# Fitting a minibinder to a probable chorismate pyruvate-lyase

A surface that mixes nonpolar side chains with amides and arginines poses a chemical problem: a binder must cover the greasy parts without stranding polar groups away from water. The site considered here, on a probable chorismate pyruvate-lyase from Burkholderiaceae, was such a surface, built largely from loops. Nothing was tested at the bench, and all structures and effects on binding were computed.

Target sequence: MSRALHSPWQWHVPRIDLSHTHWLTDSGSLTQKLKNHCQHFSVQRINQLSSPLSLSETIPMQLPRGRSVLQRQVLLICNGVPAVFAHTVTPIERVGRDWPFFNQLGNRALGVALFSNPLIRRDSFEYTRLCSQDDLYQMAQRALNGHGFDIALPSHLWARRCVFTHTRHANSRMMVTEVMLPSVYALQPTP

Starting binder: MDYDDFDFDELYDEKVLKKFAKFLAKKYGEDAEIILEIFLLAKKELSKDDFKEYAKEFEEALKER

Predicted starting complex, target first:
């Protein structure tokens, strides 16, 4: 039923292999964790553009469907292999005032700035298991193909999402969605 | 030195900015570098009036930590 448009998001931690679960449930910066698990970390920007807010994003963002948002998509790359596809949305009118670092970070992972900024509060994670019919799955596949990564995605991908709220402007939100690609689960802590 | 000692209009002066950076480093240690970077990115992106308001909110949020 829920798969007609997208897979449902849930608050409960997924019941999966413990070696995979720690990547989904880590409360800290995923970017910092990735840096601690590879010799070379980089960010490949896929796009940054105006886009309509999707139906699945309306409740957590507390905005109507189709609302124009600034969308940023990147691949987080560990040792030359994409480990995470990240998809971020925020209202266009908010980015210039409440999220000024958004446009300046370029190839820096946005998560470090979000966790260190005293004006930002992070909400709880939601999780989903994407199938090939989900828009986010297809977006991840297109990002890989469009940037020359010959990676066969499994039939399902785990994703998490989290809303960040401005501590002084309670209606100002940014949502980060992170899709875990197969290579992330093989990463080992660097010495 | 205290946050109330900074005139945020003066943060466009390199000498004042250096004093502010030293203040952050002394008070926040390891976190100071990223805190300063976030602050400077806001300064670069925002108009002067918007930056004054951002800086006041930023300062108040830092005091609450």
């Amino acid at each position: 039923m829920s798969r007609a448009l997208h897979s449902p998001w849930q608050w409960h931690v997924p019941r999966i292999d413990l070696s995979h679960t720690h990547w989904l449930t880590d409360s800290g910066s995923l970017t910092q964790k990735l840096k601690n698990h590879c010799q070379h970390f980089s960010v490949q920007r896929i796009n940054q553009l105006s886009s309509p807010l999707s139906l699945s994003e309306t409740i957590p963002m507390q905005l109507p469907r189709g609302r124009s948002v600034l969308q940023r998509q990147v691949l987080l790359i560990c040792n030359g292999v994409p480990a995470v596809f990240a998809h971020t949305v925020t209202p266009i009118e908010r980015v210039g005032r409440d999220w000024p670092f958004f446009n300046q970070l370029g190839n820096r992972a946005l998560g470090v700035a979000l966790f260190s900024n005293p004006l930002i509060r992070r909400d709880s994670f939601e999780y989903t298991r994407l199938c090939s019919q989900d828009d986010l799955y297809q977006m991840a596949q297109r990002a890989l193909n469009g940037h020359g990564f010959d990676i066969a995605l499994p039939s399902h991908l785990w994703a998490r999402r989290c809303v960040f709220t401005h501590t002084r402007h309670a209606n100002s939100r940014m949502m980060v969605t992170e899709v875990m690609l197969p290579s992330v689960y093989a990463l080992q802590p660097t010495p | 030195m205290d946050y109330d000692d900074f005139d945020f209009d003066e943060l466009y002066d390199e000498k004042v900015l250096k004093k502010f950076a030293k203040f952050l480093a002394k008070k926040y240690g390891e976190d100071a570098e990223i805190i300063l970077e976030i602050f400077l990115l806001a300064k670069k992106e925002l108009s002067k009036d918007d930056f004054k308001e951002y800086a006041k909110e930023f300062e108040e949020a830092l005091k609450e930590r």

The binder had 65 residues, so every higher number below belongs to the target. Its second and third helices supplied most of the contacts. Each trial altered the working design, the best one so far.

## Trial 1. I38T, L41S, E53K and L62M

Predicted affinity after these substitutions turned out lower. In the starting design, I38 had rested against the target's A113, S116 and N117, L41 against F101 and Q104, and L62 against P118, while E53 had formed a salt bridge with R97. The variant could not be placed reliably. Shrinking two nonpolar side chains and reversing a charge near an arginine were both plausible causes, but they could not be separated.

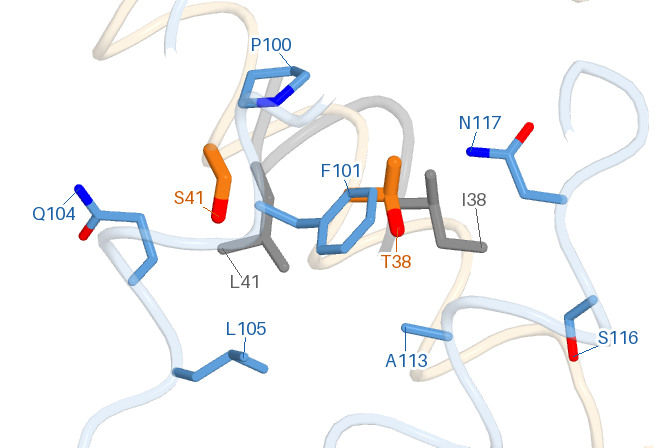
L41S and I38T near target F101, Q104, A113, S116 and N117, with old side chains gray, new ones orange and target residues blue. Dashes in these pictures mark polar contacts in a single prediction; the text follows the consensus of the predictions, so the two can differ.

## Trial 2. I35H

Compared with the working design, I35H was predicted to be far worse. I35, in the second helix, had only grazed the target's S116, yet the variant had no dependable binding geometry. So slight a contact did not explain the loss; the polar ring may have disturbed the binder's own packing.

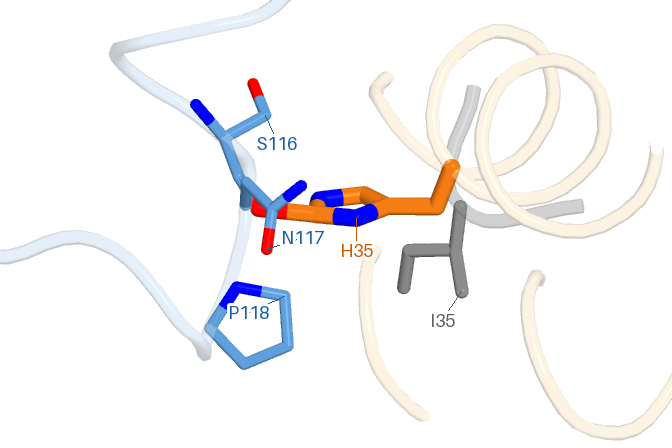
I35H beside target S116, N117 and P118.

## Trial 3. E37K, L41M, L46A and Y54H

With these substitutions, the modelled binder held the target far less firmly. E37 had paired with the target's R108, L41 had met F101 and Q104, and the loop residue L46 had leaned on P100. Y54 had covered P100 and L119 while hydrogen bonding to N117. No clear arrangement emerged for the variant, perhaps because it both reversed a complementary charge and thinned the cover over P100.

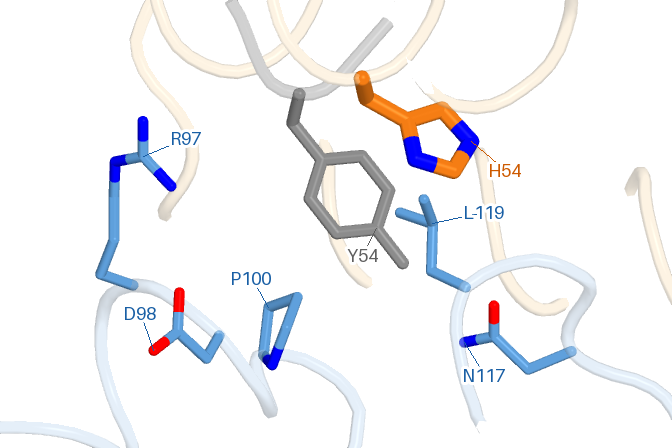
Y54H near target P100, N117 and L119, with the variant superimposed on the earlier pose.

## Trial 4. F58E

F58E brought a large predicted loss of affinity. F58, in the third helix, had lain against the target's P118 and L119, and without it the binder's position became uncertain. Those side chains offer a carboxylate nothing in return for shedding its water, which probably made glutamate a poor substitute.

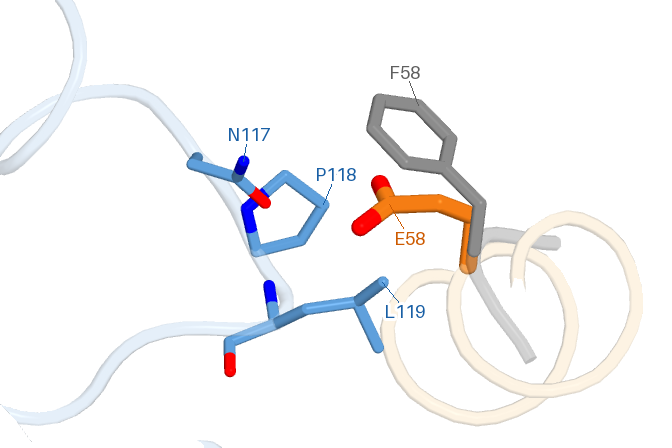
F58E near target N117, P118 and L119, overlaid on the earlier pose.

## Trial 5. L41F, E45D, L62V and E64Y

Computed affinity after these changes came out lower. F41 kept contact with the target's Q104 but lost F101. E45 had touched P100 and hydrogen bonded to Q104, whereas the shorter D45 only brushed them. V62 still met P118, but Y64 gave up the salt bridge to R168 and found no lasting partner. The E53–R97 salt bridge and Y54–N117 hydrogen bond also disappeared, suggesting that the damage was spread across the interface.

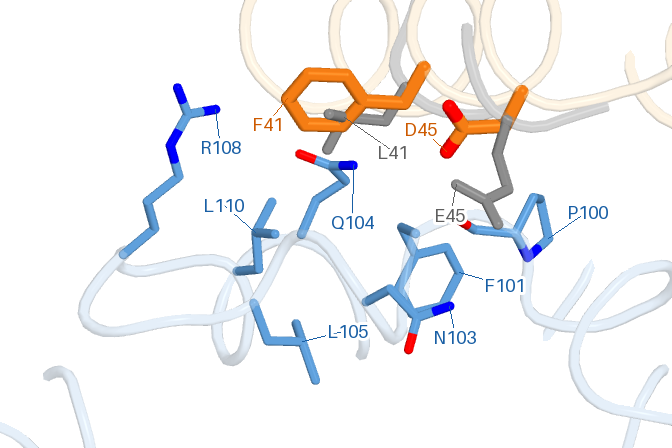
L41F and E45D near target P100, F101 and Q104.

## Trial 6. E45G

Against the working design, E45G was predicted to be better. Glycine, near the end of the second helix, surrendered the hydrogen bond to the target's Q104 and only skimmed G96, P100 and Q104. L41 gained contact with R108, while I34 lost V112 and I38 lost A113. These exchanges did not obviously explain the gain, although the glutamate may have cost more in crowding or dehydration than its bond repaid. E45G entered the working design.

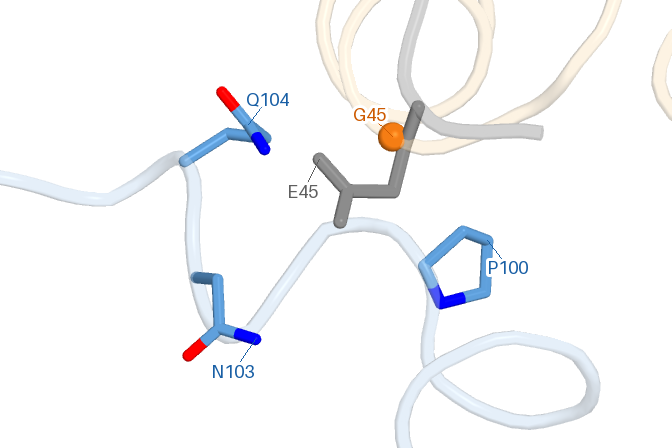
E45G beside target P100, N103 and Q104.

## Trial 7. L41Y, K44N, G45L and R65L

Carrying these substitutions, the binder was predicted to grip the target far less firmly, and it adopted a different pose. Y41 left the target's F101 and R108 for R97, P100 and L119, hydrogen bonding to H166 and the R97 backbone. L45 met R168, N44 lacked the contact K44 had made with Q104, and L65 no longer rested on P118. Added bulk at 41 and 45 may have disfavored the original fit.

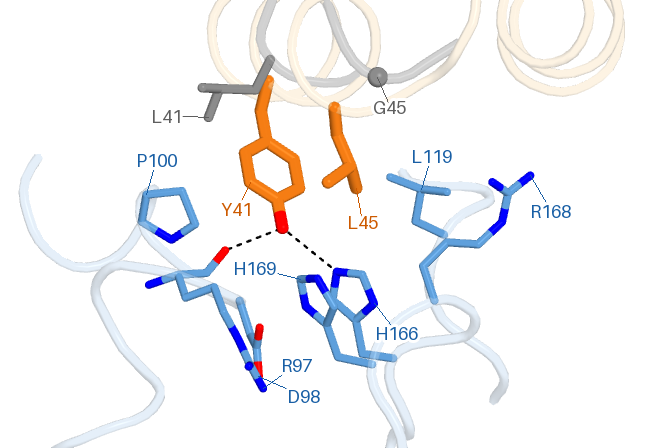
L41Y and G45L near target R97, P100, H166 and R168, with the old binder laid onto the new pose.

## Trial 8. V16L, L41M, G45E and E64N

This combination signalled a loss in predicted affinity. Position 16 stayed clear of the target, and M41 kept F101 while trading R108 for Q104. The restored E45 touched P100 and hydrogen bonded to N103 and Q104; I34 also gained contacts, and E37 paired with R108. However, N64 lost the salt bridge to R168, and the E53–R97, Y54–N117 and F58–N117 interactions vanished. Gains along the second helix apparently failed to offset losses along the third.

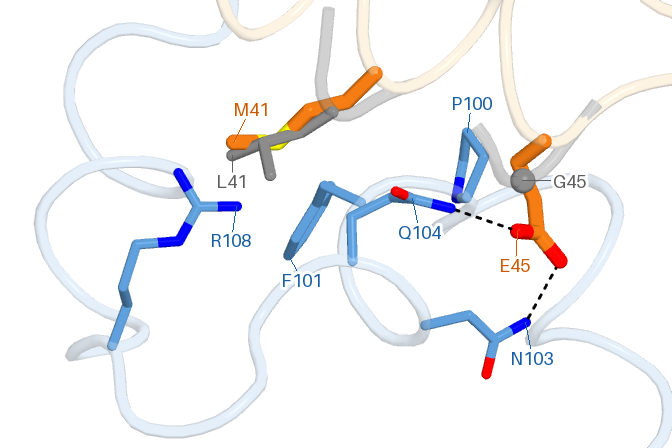
L41M and G45E near target P100, F101, N103 and Q104.

## Trial 9. L41V and D50Q

Predicted affinity following these substitutions was higher. The smaller V41 gave up the target's R108 but kept F101, and its backbone hydrogen bonded to Q104. D50 had lacked a stable partner in the working design, whereas the longer, neutral Q50 reached the backbone of G96 with a hydrogen bond. Either change could have helped, and both were carried forward.

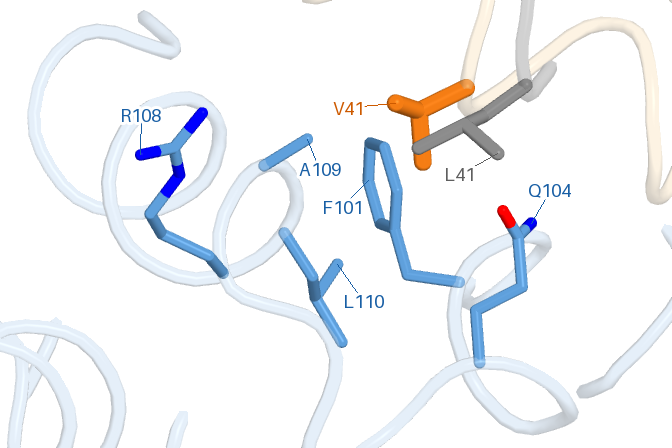
L41V near target F101, Q104 and R108.

## Trial 10. V16P and I34E

Relative to the working design, this pair was computed to be far worse. I34 had scarcely met the target's S116, while E34 hydrogen bonded to it and also lay against V112. E57 and A61 picked up contacts, but the V41–Q104 and Q50–G96 hydrogen bonds and the F58–N117 contact were lost. Position 16 still made no regular contact, though a proline there may have distorted the first helix and shifted the rest of the binder.

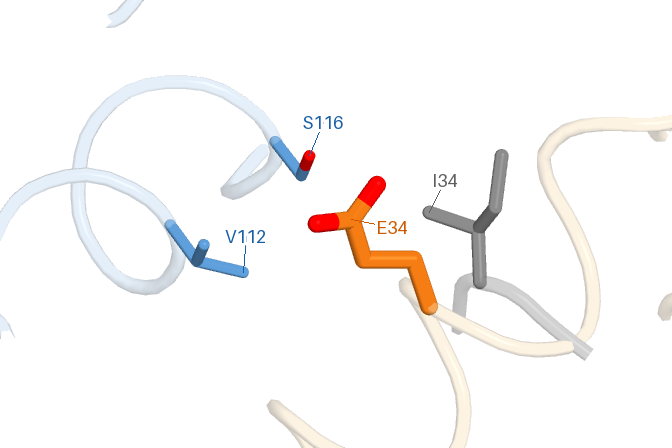
I34E beside target V112 and S116.

## Trial 11. G45D, Q50E, Y54F and F58Y

With these substitutions, the binder's modelled hold was far weaker, and no trustworthy pose was found. G45 had sat lightly by the target's G96 and P100. E50 could not donate a hydrogen bond to G96 as glutamine could, and F54 lacked the hydroxyl available to N117. Y58 added a hydroxyl to the ring that had covered N117, P118 and L119. Any of these changes might have contributed.

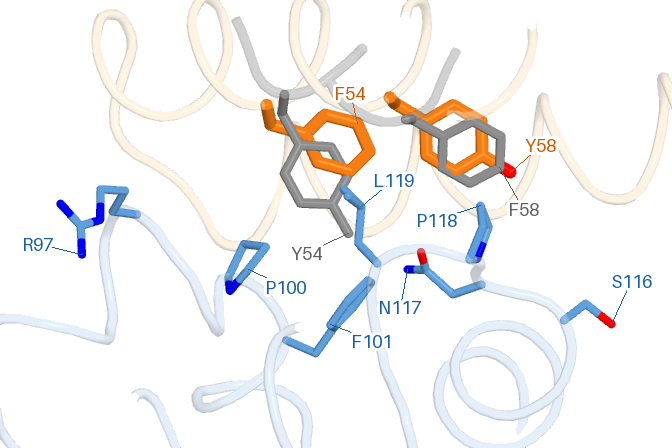
F58Y and Y54F near target P100, N117, P118 and L119, superimposed on the earlier pose.

## Trial 12. Y54F

Y54F alone produced a large drop in predicted affinity. Phenylalanine retained the ring that had covered the target's P100 and L119, yet the complex could no longer be modelled with confidence. Since only the hydroxyl was removed, the hydrogen bond to N117 probably helped fix the binder in place. This substitution could also have sufficed for the loss in trial 11.

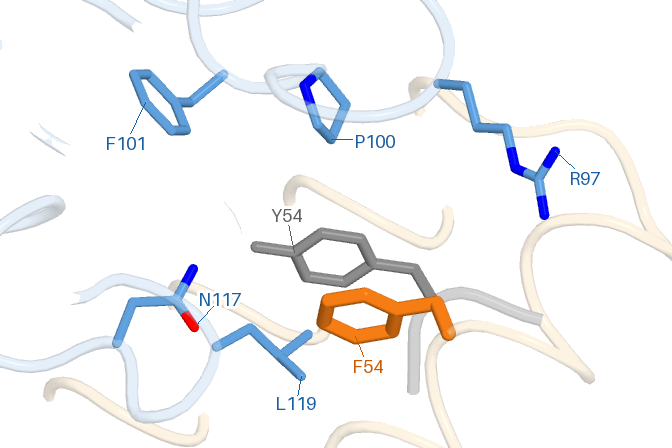
Y54F near target P100, N117 and L119.

## Trial 13. D2S, I34E, E59H and E60A

Computed affinity after these substitutions turned out higher. E34 lay against the target's V112, where I34 had merely grazed S116. Positions 2 and 59 remained without lasting contacts, and A60, like E60, hardly reached R168. The contacts explained little, and no single change could be credited. Glutamate at 34 was evidently tolerable, which pointed to V16P as the likelier problem in trial 10. All four substitutions joined the working design.

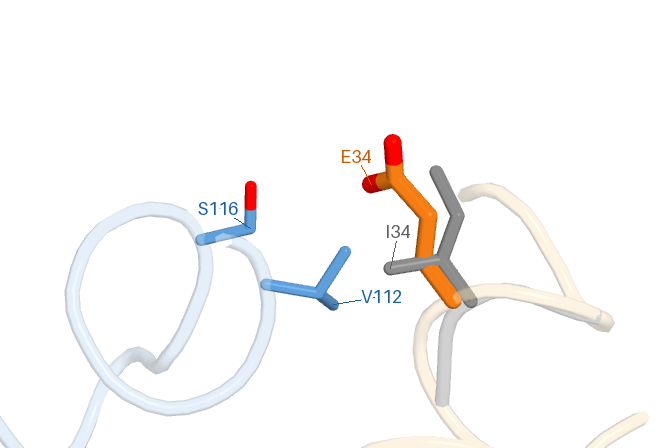
I34E next to target V112 and S116.

## Trial 14. K63E

Set against the working design, K63E was predicted to be far worse. Neither side chain at this position, late in the third helix, engaged the target consistently. Elsewhere, V41 gained packing against the target's Q104 and E57 against R168, E37 lost V112, and K44 moved away from the like-charged R108. These shifts did not account for so large a loss.

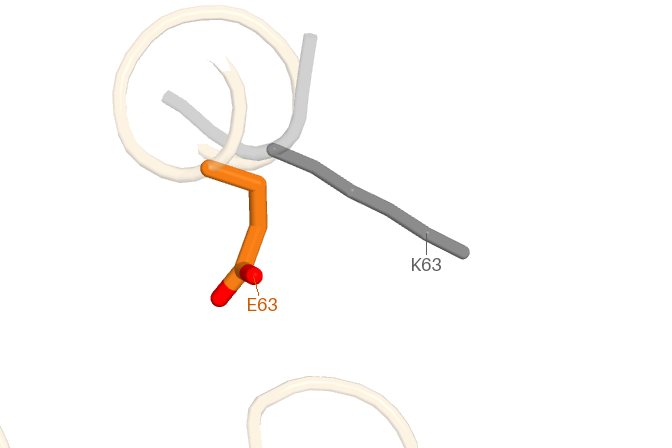
K63E, with no target residue near enough to be drawn.

## Trial 15. A42E, G45Y, L46Y and F58Y

With these changes, the binder was expected to hold the target far less firmly, and its placement was unresolved. A42 and L46 had flanked the target's P100, with G45 just brushing it, and F58 had covered P118 and L119. A carboxylate and two large rings may have overcrowded P100. F58Y, which was never tried alone, could not be judged separately.

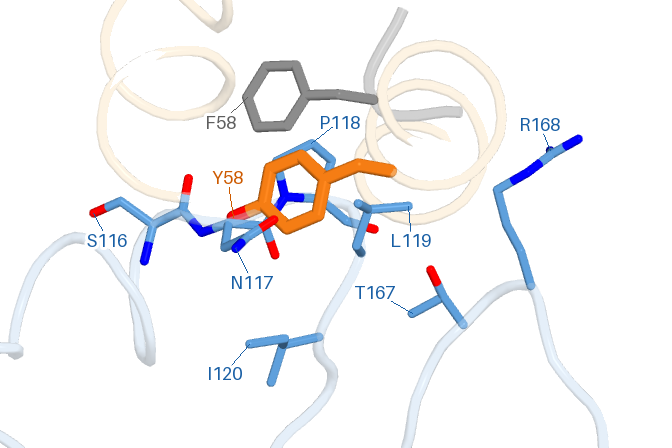
F58Y near target N117, P118 and L119, laid onto the earlier pose.

## Trial 16. E57P

E57P registered a large loss in modelled affinity. E57 had formed a salt bridge with the target's R97 and had both touched and hydrogen bonded to H169. The variant yielded no convincing pose. Proline removed the carboxylate and also the backbone NH needed in the middle of the third helix, so lost bonds and distortion were both possible causes.

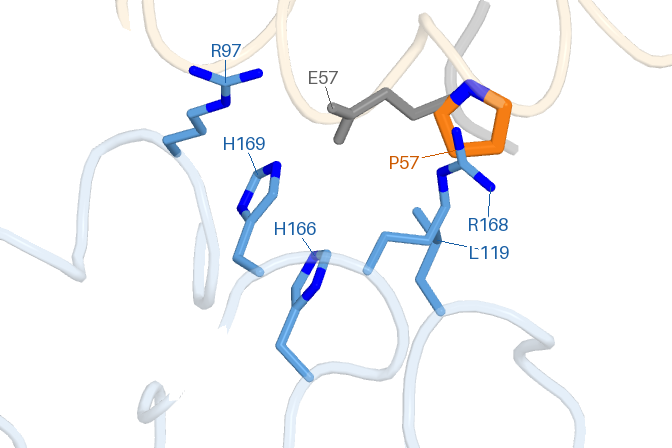
E57P near target R97, R168 and H169, overlaid on the earlier pose.

## Trial 17. Y54R

Predicted affinity following Y54R was far lower, again without a reliable pose. Arginine can donate hydrogen bonds, but it replaced the ring against the target's P100 and L119 with a flexible, positive side chain near R97. Together with the phenylalanine and histidine variants, this suggested that the position needed tyrosine's combination of ring and hydroxyl.

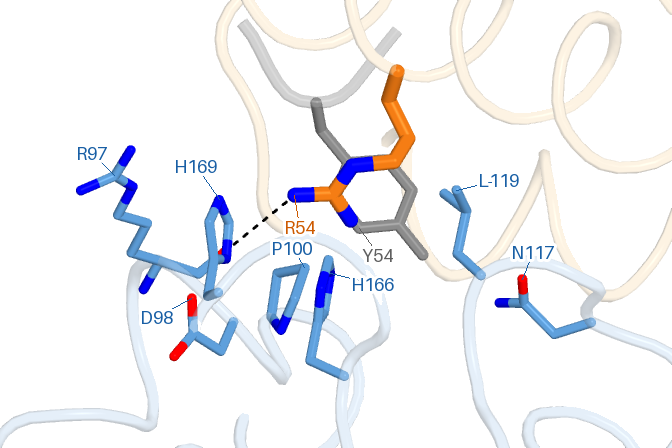
Y54R near target R97, P100, N117 and L119.

## What the target wants from a binder

The best design came from trial 13 and carried D2S, I34E, L41V, E45G, D50Q, E59H and E60A. It was predicted to bind far better than the starting design, with a confidently modelled interface.

Final binder: MSYDDFDFDELYDEKVLKKFAKFLAKKYGEDAEEILEIFLVAKKGLSKDQFKEYAKEFHAALKER

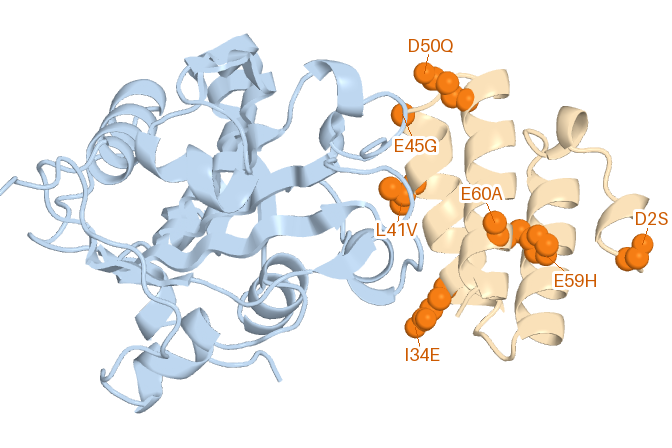
The final complex, with the target pale blue, the binder pale orange and side chains that differ from the start as orange spheres.

The predictions favored nonpolar cover for the target's P100, P118 and L119, bordered by well-placed polar groups. The clearest preferences lay in the binder's third helix: tyrosine at 54 to cover P100 and L119 while bonding to N117, phenylalanine at 58 against P118 and L119, and glutamate at 57 for R97 and H169. A61, L62 and R65 also met P118, and E64 paired with R168, although none was tested alone.

Along the second helix and the following loop, the predictions favored glycine at 45, with A42 and L46 beside P100 and I38 against V112 and N117. Valine at 41, facing F101, and glutamine at 50, bonding to G96, were supported only as a pair.

The models argued against a charge at 54 or 58, removal of the hydroxyl at 54, prolines within helices and, less certainly, bulky groups around P100. They also favored keeping I35 and K63, despite little or no contact with the target. Hydrogen bonds to the target were not a sufficient guide, since several variants that added them were predicted to bind less well.